Designing a minibinder against a LytTR domain

A single tryptophan sits on a helix of this binding site, next to strands and loops rich in valine, isoleucine and leucine. The site belongs to a LytTR family DNA-binding domain-containing protein from Paenibacillus alvei. All structures and binding outcomes here were computed, and none was measured.

Target sequence: MELNGIDANIGIVEVEKFNLLEDVLWIAVDGKLPRFYTAEKSFYQVVTMEELRIWLHPFGFRLLDRVNLVNTNKITRLDDGNRTVWFNGKHVTVSRRNLKNIQEALKKRKQ

Starting binder, 84 residues: SREEAERIIDEDEEIQRILREIASSEEEYEEARSGIVKIFAVALQDRSESNMKRFLRVILRKYLIGRATPEQIEELVERLVESR

This is the structural model for those sequences.
Amino acid sequence: MELNGIDANIGIVEVEKFNLLEDVLWIAVDGKLPRFYTAEKSFYQVVTMEELRIWLHPFGFRLLDRVNLVNTNKITRLDDGNRTVWFNGKHVTVSRRNLKNIQEALKKRKQ
Amino acid sequence: SREEAERIIDEDEEIQRILREIASSEEEYEEARSGIVKIFAVALQDRSESNMKRFLRVILRKYLIGRATPEQIEELVERLVESR
């Protein structure tokens, strides 16, 4: 599932292809746009966080909080006590309300 | 697509006029045109006018900072959306 996005990490305009399911670790709103975070870069896209939440739920994306999304397929470790989702050396916080849904997704992935 | 974005921009004299106002040389004009084509091509992936305007405002403000006024950026956004 390849998308074209605007590279958020450099001062010049670059359009880059990225694979949504293989490359994206989490998606968070930045200003008014969804920002897609990968291991090395991030990208902006034109769609909304709400559209992404609905579209990507069948593909294992779950809410981190009221708006932001995590790719549960990329999680390397869940620290329940600190409500922290890890992707090797990177991490994001998950809200108390959303922790259970991420736990359930990880349980299904292992099977 | 990039081709669609390029066609729209190259066929719209008002978009070109705005880019000429922003640019201080032919080289700067071509650079700005190329960047706007790339940005607009991404925006065209969504058919929603409101999504397109939101995206264009955020991205164009980032990439034209120091070169264009807020008024010039808003004019460019409105014209790009109208031209699609």

In the starting model, the binder met the target mainly through helices 3 and 4 and the loop between them. A script chose the substitutions, and each mutant was built from and compared with the best design so far, called the working design.

Mutant 1. Q45E, in binder helix 3, came out ahead in the prediction. The glutamine had hydrogen bonded to the backbone of target N4, while the glutamate bonded to both N4 and the target's own Q45. A carboxylate is a good acceptor for amide groups, which may explain the gain. Binder I39 also picked up a contact with target I6, and this mutant became the working design.

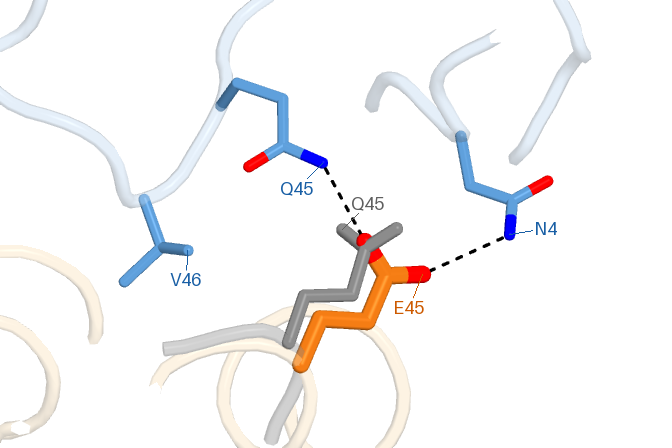
Q45E near target N4, Q45 and V46, with the old side chain in gray, the new one in orange and target residues in blue. Throughout, dashed lines are the polar contacts of just the one model drawn; the text counts only contacts that most of the models share.

Mutant 2. R47M, in the binder's connecting loop, fell far behind in the prediction. The arginine had made no steady contact with the target, yet with methionine the binder had no reliable pose. The contacts did not explain the loss.

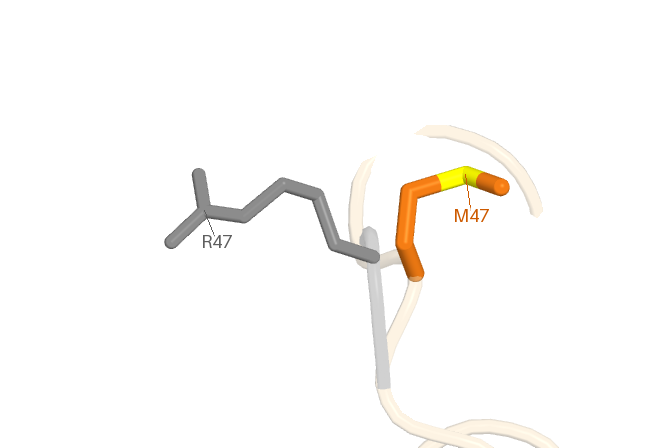
R47M, with no target residue close enough to be drawn.

Mutant 3. M52E, in helix 4, came out behind in the prediction. Both side chains only grazed target V46. Placing a charge beside a nonpolar valine may have been unfavorable, though the contacts showed no difference.

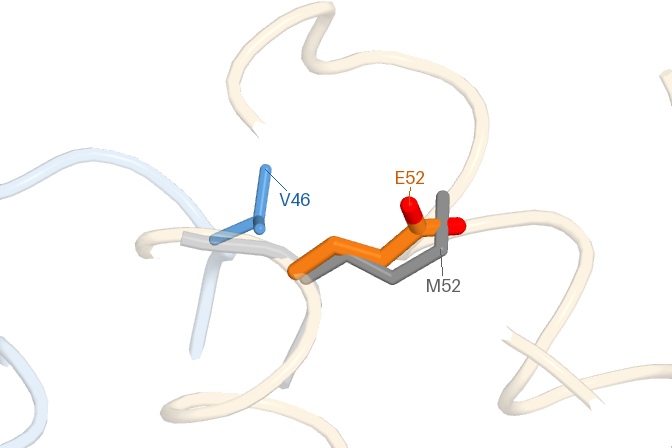
M52E beside target V46.

Mutant 4. With K62R, further along helix 4, the prediction stayed about level. The lysine had rested against target I10 and Y44. The arginine lost I10 but stayed on Y44, adding a hydrogen bond to it and a salt bridge to target D30. These extra polar contacts brought no clear advantage, and lysine was kept.

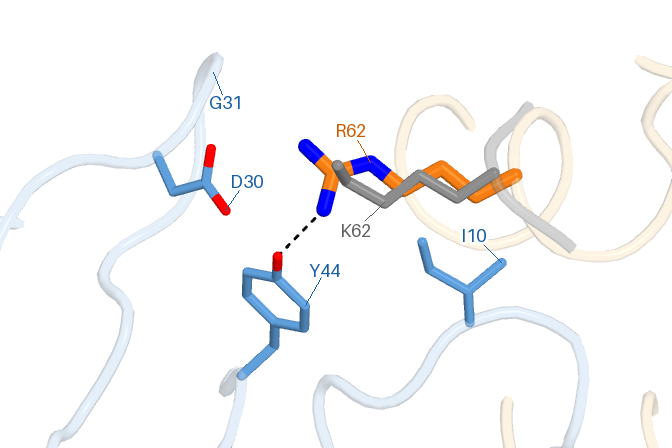
K62R among target I10, D30, G31 and Y44.

Mutant 5. F55N put the binder far behind in the prediction. From helix 4, the phenylalanine had pressed against target I6, L33, Y44, Q45 and V46, and without it no convincing complex formed. A small polar amide probably could not replace a ring in this largely hydrophobic patch.

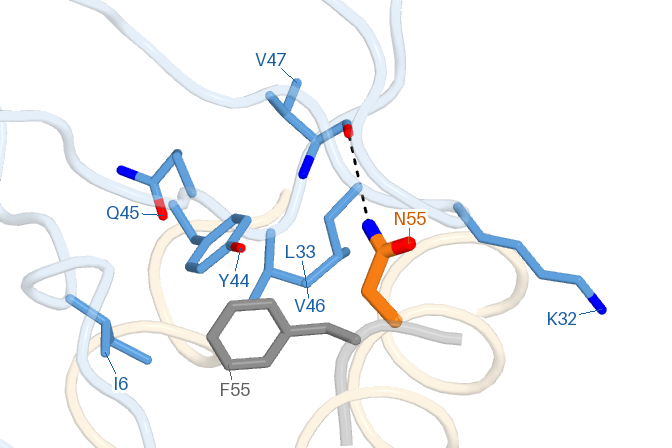
F55N surrounded by target I6, K32, L33, Y44, Q45, V46 and V47.

Mutant 6. E45N came out behind in the prediction. The shorter, neutral asparagine kept neither of the glutamate's hydrogen bonds to target N4 and Q45. Binder K38, I39 and K62 also lost contacts with target V13, I6 and I10, respectively. With glutamine also trailing glutamate, both reach and charge seemed to matter here.

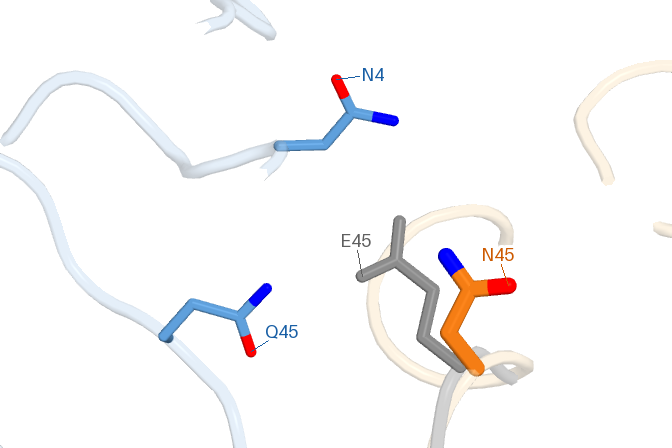
E45N near target N4 and Q45.

Mutant 7. K62Y landed far behind in the prediction. Where the lysine had lain against target I10 and Y44, tyrosine left the binder's placement uncertain. A rigid, uncharged ring may have suited this spot less well than the flexible chains of lysine and arginine.

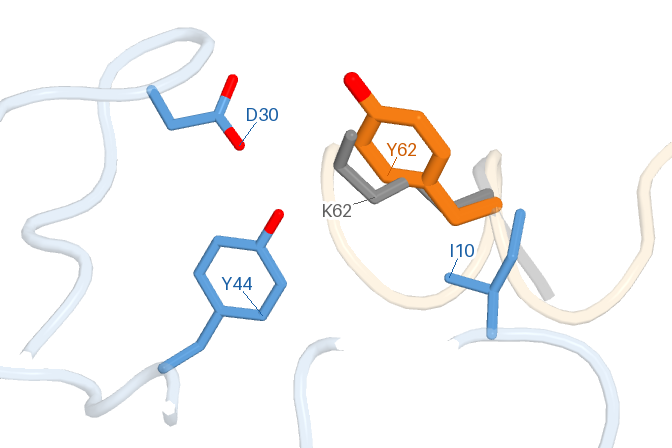
K62Y laid onto the earlier design's pose, with target I10, D30 and Y44.

Mutant 8. K62A also finished far behind in the prediction, again without a dependable pose. Alanine was presumably too short to reach target I10 and Y44. Taken together, the variants at 62 suggested a need for a long, positively charged side chain, perhaps because the acidic target D30 lay nearby.

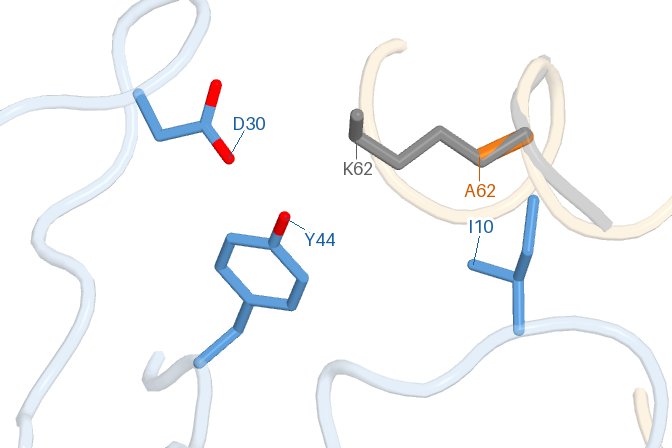
K62A laid onto the earlier design's pose, with target I10, D30 and Y44.

Mutant 9. N51I, in the connecting loop, came out far behind in the prediction. The asparagine had only brushed target V46, T48 and E51, but the isoleucine version did not dock convincingly. Such light contacts hardly explained this. Asparagine often stabilizes the start of a helix, so the branched replacement may have disturbed the binder's own shape.

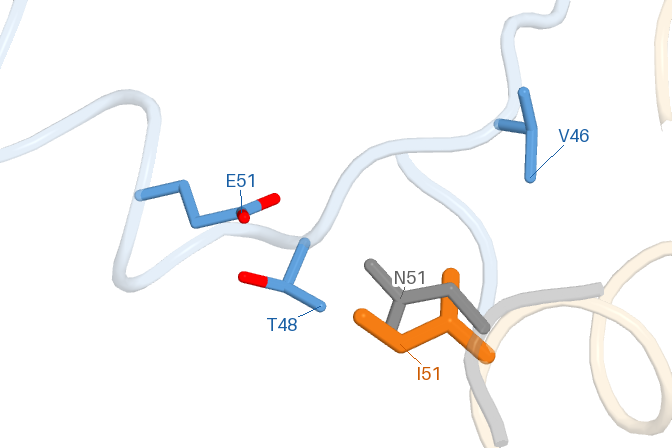
N51I near target V46, T48 and E51.

Mutant 10. For R54A, in helix 4, the prediction dropped far behind. The arginine had lain along target K32 and L33 while hydrogen bonding to the backbone of target V46 and V47. Alanine offered neither the length nor the side-chain donors, a likely reason why no trustworthy pose emerged.

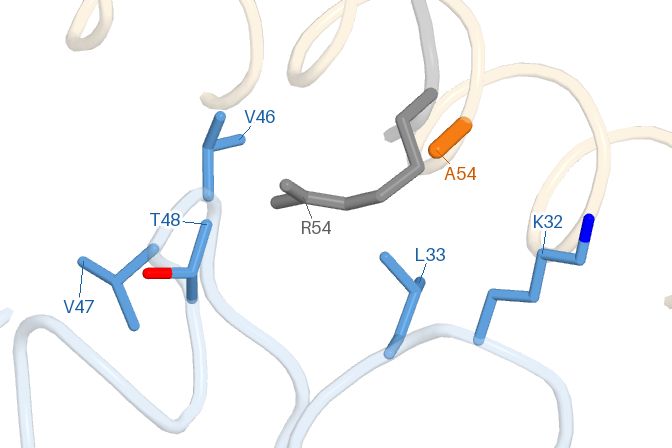
R54A with target K32, L33, V46, V47 and T48.

Mutant 11. D46G+R47M+M52L+I59M came out far ahead in the prediction and became the working design. The pose shifted. In the loop, D46 had rested on target V46, close to the like charge of target E51. Glycine removed that charge and only skimmed target Q45 and V46. Where R47 had held nothing, M47 nestled among target L3, L20, Q45, V47, L52 and W55, a mostly hydrophobic pocket suited to a flexible nonpolar chain.

The backbones of binder M47 and S48 now hydrogen bonded to that of target V46, and S48 also bonded to target E51. In helix 4, L52 grazed target V46 as M52 had, while M59 kept the isoleucine's contacts with target L33 and Y44 and added I6. Binder V42 gained target G5, but I39 lost target I6, E45 lost its bond to target Q45, and R54 lost its bond to the V46 backbone.

R47M alone had fallen far behind, so its effect evidently depended on its companions. Glycine may have let the loop bend and deliver the methionine to the pocket, but no single substitution could be given the credit.

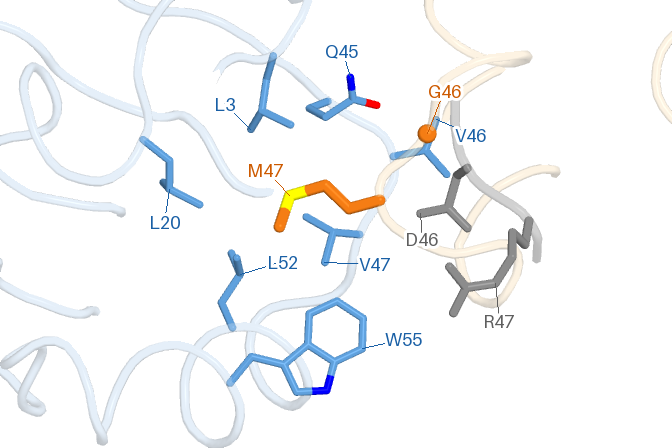
R47M and D46G, with the old binder laid onto the new pose, beside target L3, L20, Q45, V46, V47, L52 and W55.

Mutant 12. E75R, in helix 5, came out roughly even in the prediction and was not kept. Neither residue made steady contact with the target, which probably explained why reversing the charge mattered so little.

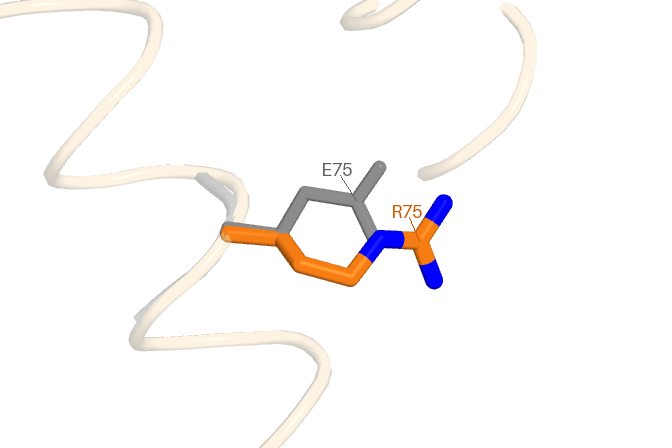
E75R, with no target residue close enough to be drawn.

Mutant 13. V37I, in helix 3, left the prediction essentially unchanged. Neither side chain engaged the target consistently, although neighboring K38 lost a hydrogen bond to the backbone of target V13. The valine stayed.

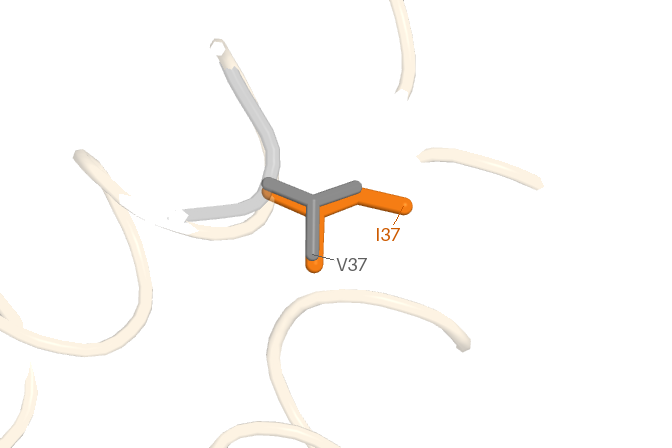
V37I, with no target residue close enough to be drawn.

Mutant 14. A43H, also in helix 3, ended far behind in the prediction. The alanine had just reached target V46, and with histidine the model found no credible pose. The ring may have crowded the interface or the adjoining binder loop.

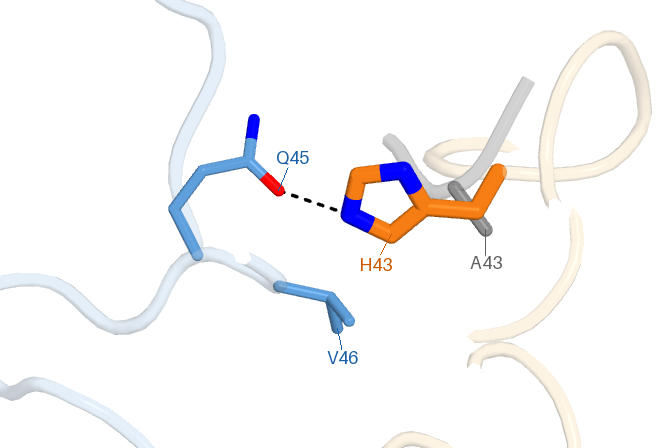
A43H near target Q45 and V46.

Mutant 15. Y63A, in helix 4, moved ahead in the prediction and was carried forward. The tyrosine had leaned on target V13, which alanine scarcely reached. Elsewhere, binder E45 gained a backbone hydrogen bond with target Q45, L52 settled on target V46, and F55 regained target I6. Removing the bulky ring may have let the rest of the interface seat more closely.

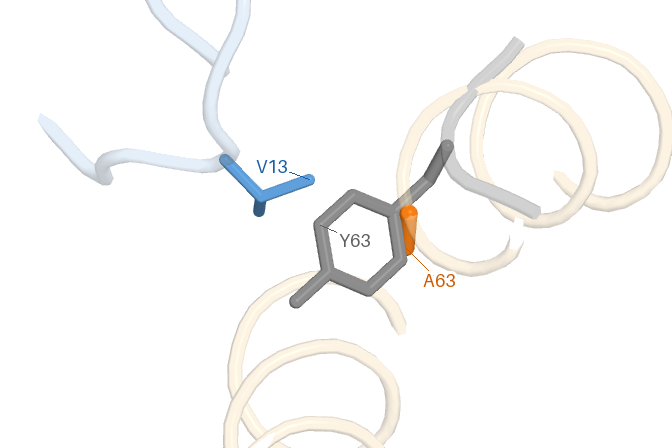
Y63A beside target V13.

Mutant 16. S48Y, in the connecting loop, came out far behind in the prediction. The serine had paired its backbone with target V46, hydrogen bonded to target E51 and sat against target W55. Tyrosine gave no reliable pose, probably because its ring was too large for that space.

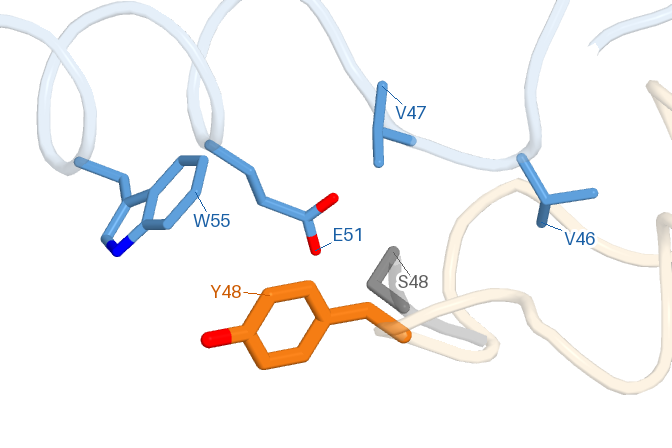
S48Y with target V46, V47, E51 and W55.

The best design overall was mutant 15, carrying Q45E+D46G+R47M+M52L+I59M+Y63A. It came out far ahead of the start in the prediction, with a confidently modelled interface.

Final sequence: SREEAERIIDEDEEIQRILREIASSEEEYEEARSGIVKIFAVALEGMSESNLKRFLRVMLRKALIGRATPEQIEELVERLVESR

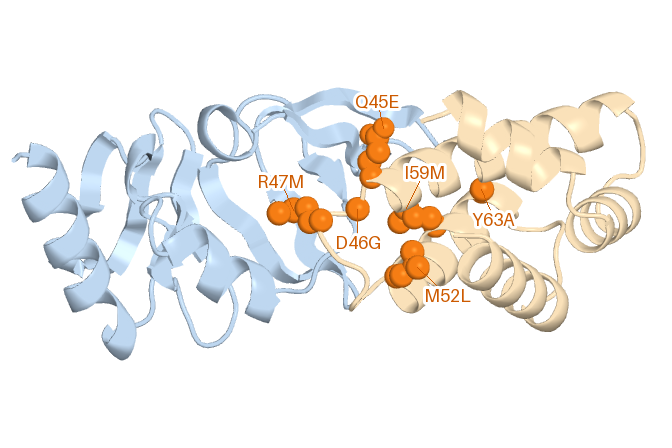
The final complex, with the target in pale blue, the binder in pale orange and the side chains that differ from the start as orange spheres.

For this target, the predictions favored two hydrophobic anchors on the binder: F55 against target I6, L33, Y44 and V46, and M47 in the pocket lined by target L3, L20, L52 and W55. The methionine was favored only in the company of binder G46, L52 and M59. Binder K38, I39 and V42 extended the packing over target I6, V13 and V15, although those positions were never varied.

Around these anchors, the predictions favored glutamate at binder position 45 facing target N4, a small serine at 48 near target E51, asparagine at 51, arginine at 54, and lysine or arginine at 62. At 63 they preferred alanine to tyrosine. They argued against bulky rings at 43, 48 and 62, a negative charge at 52, isoleucine at 51, asparagine at 45 or 55, and trimming 54 or 62 to alanine.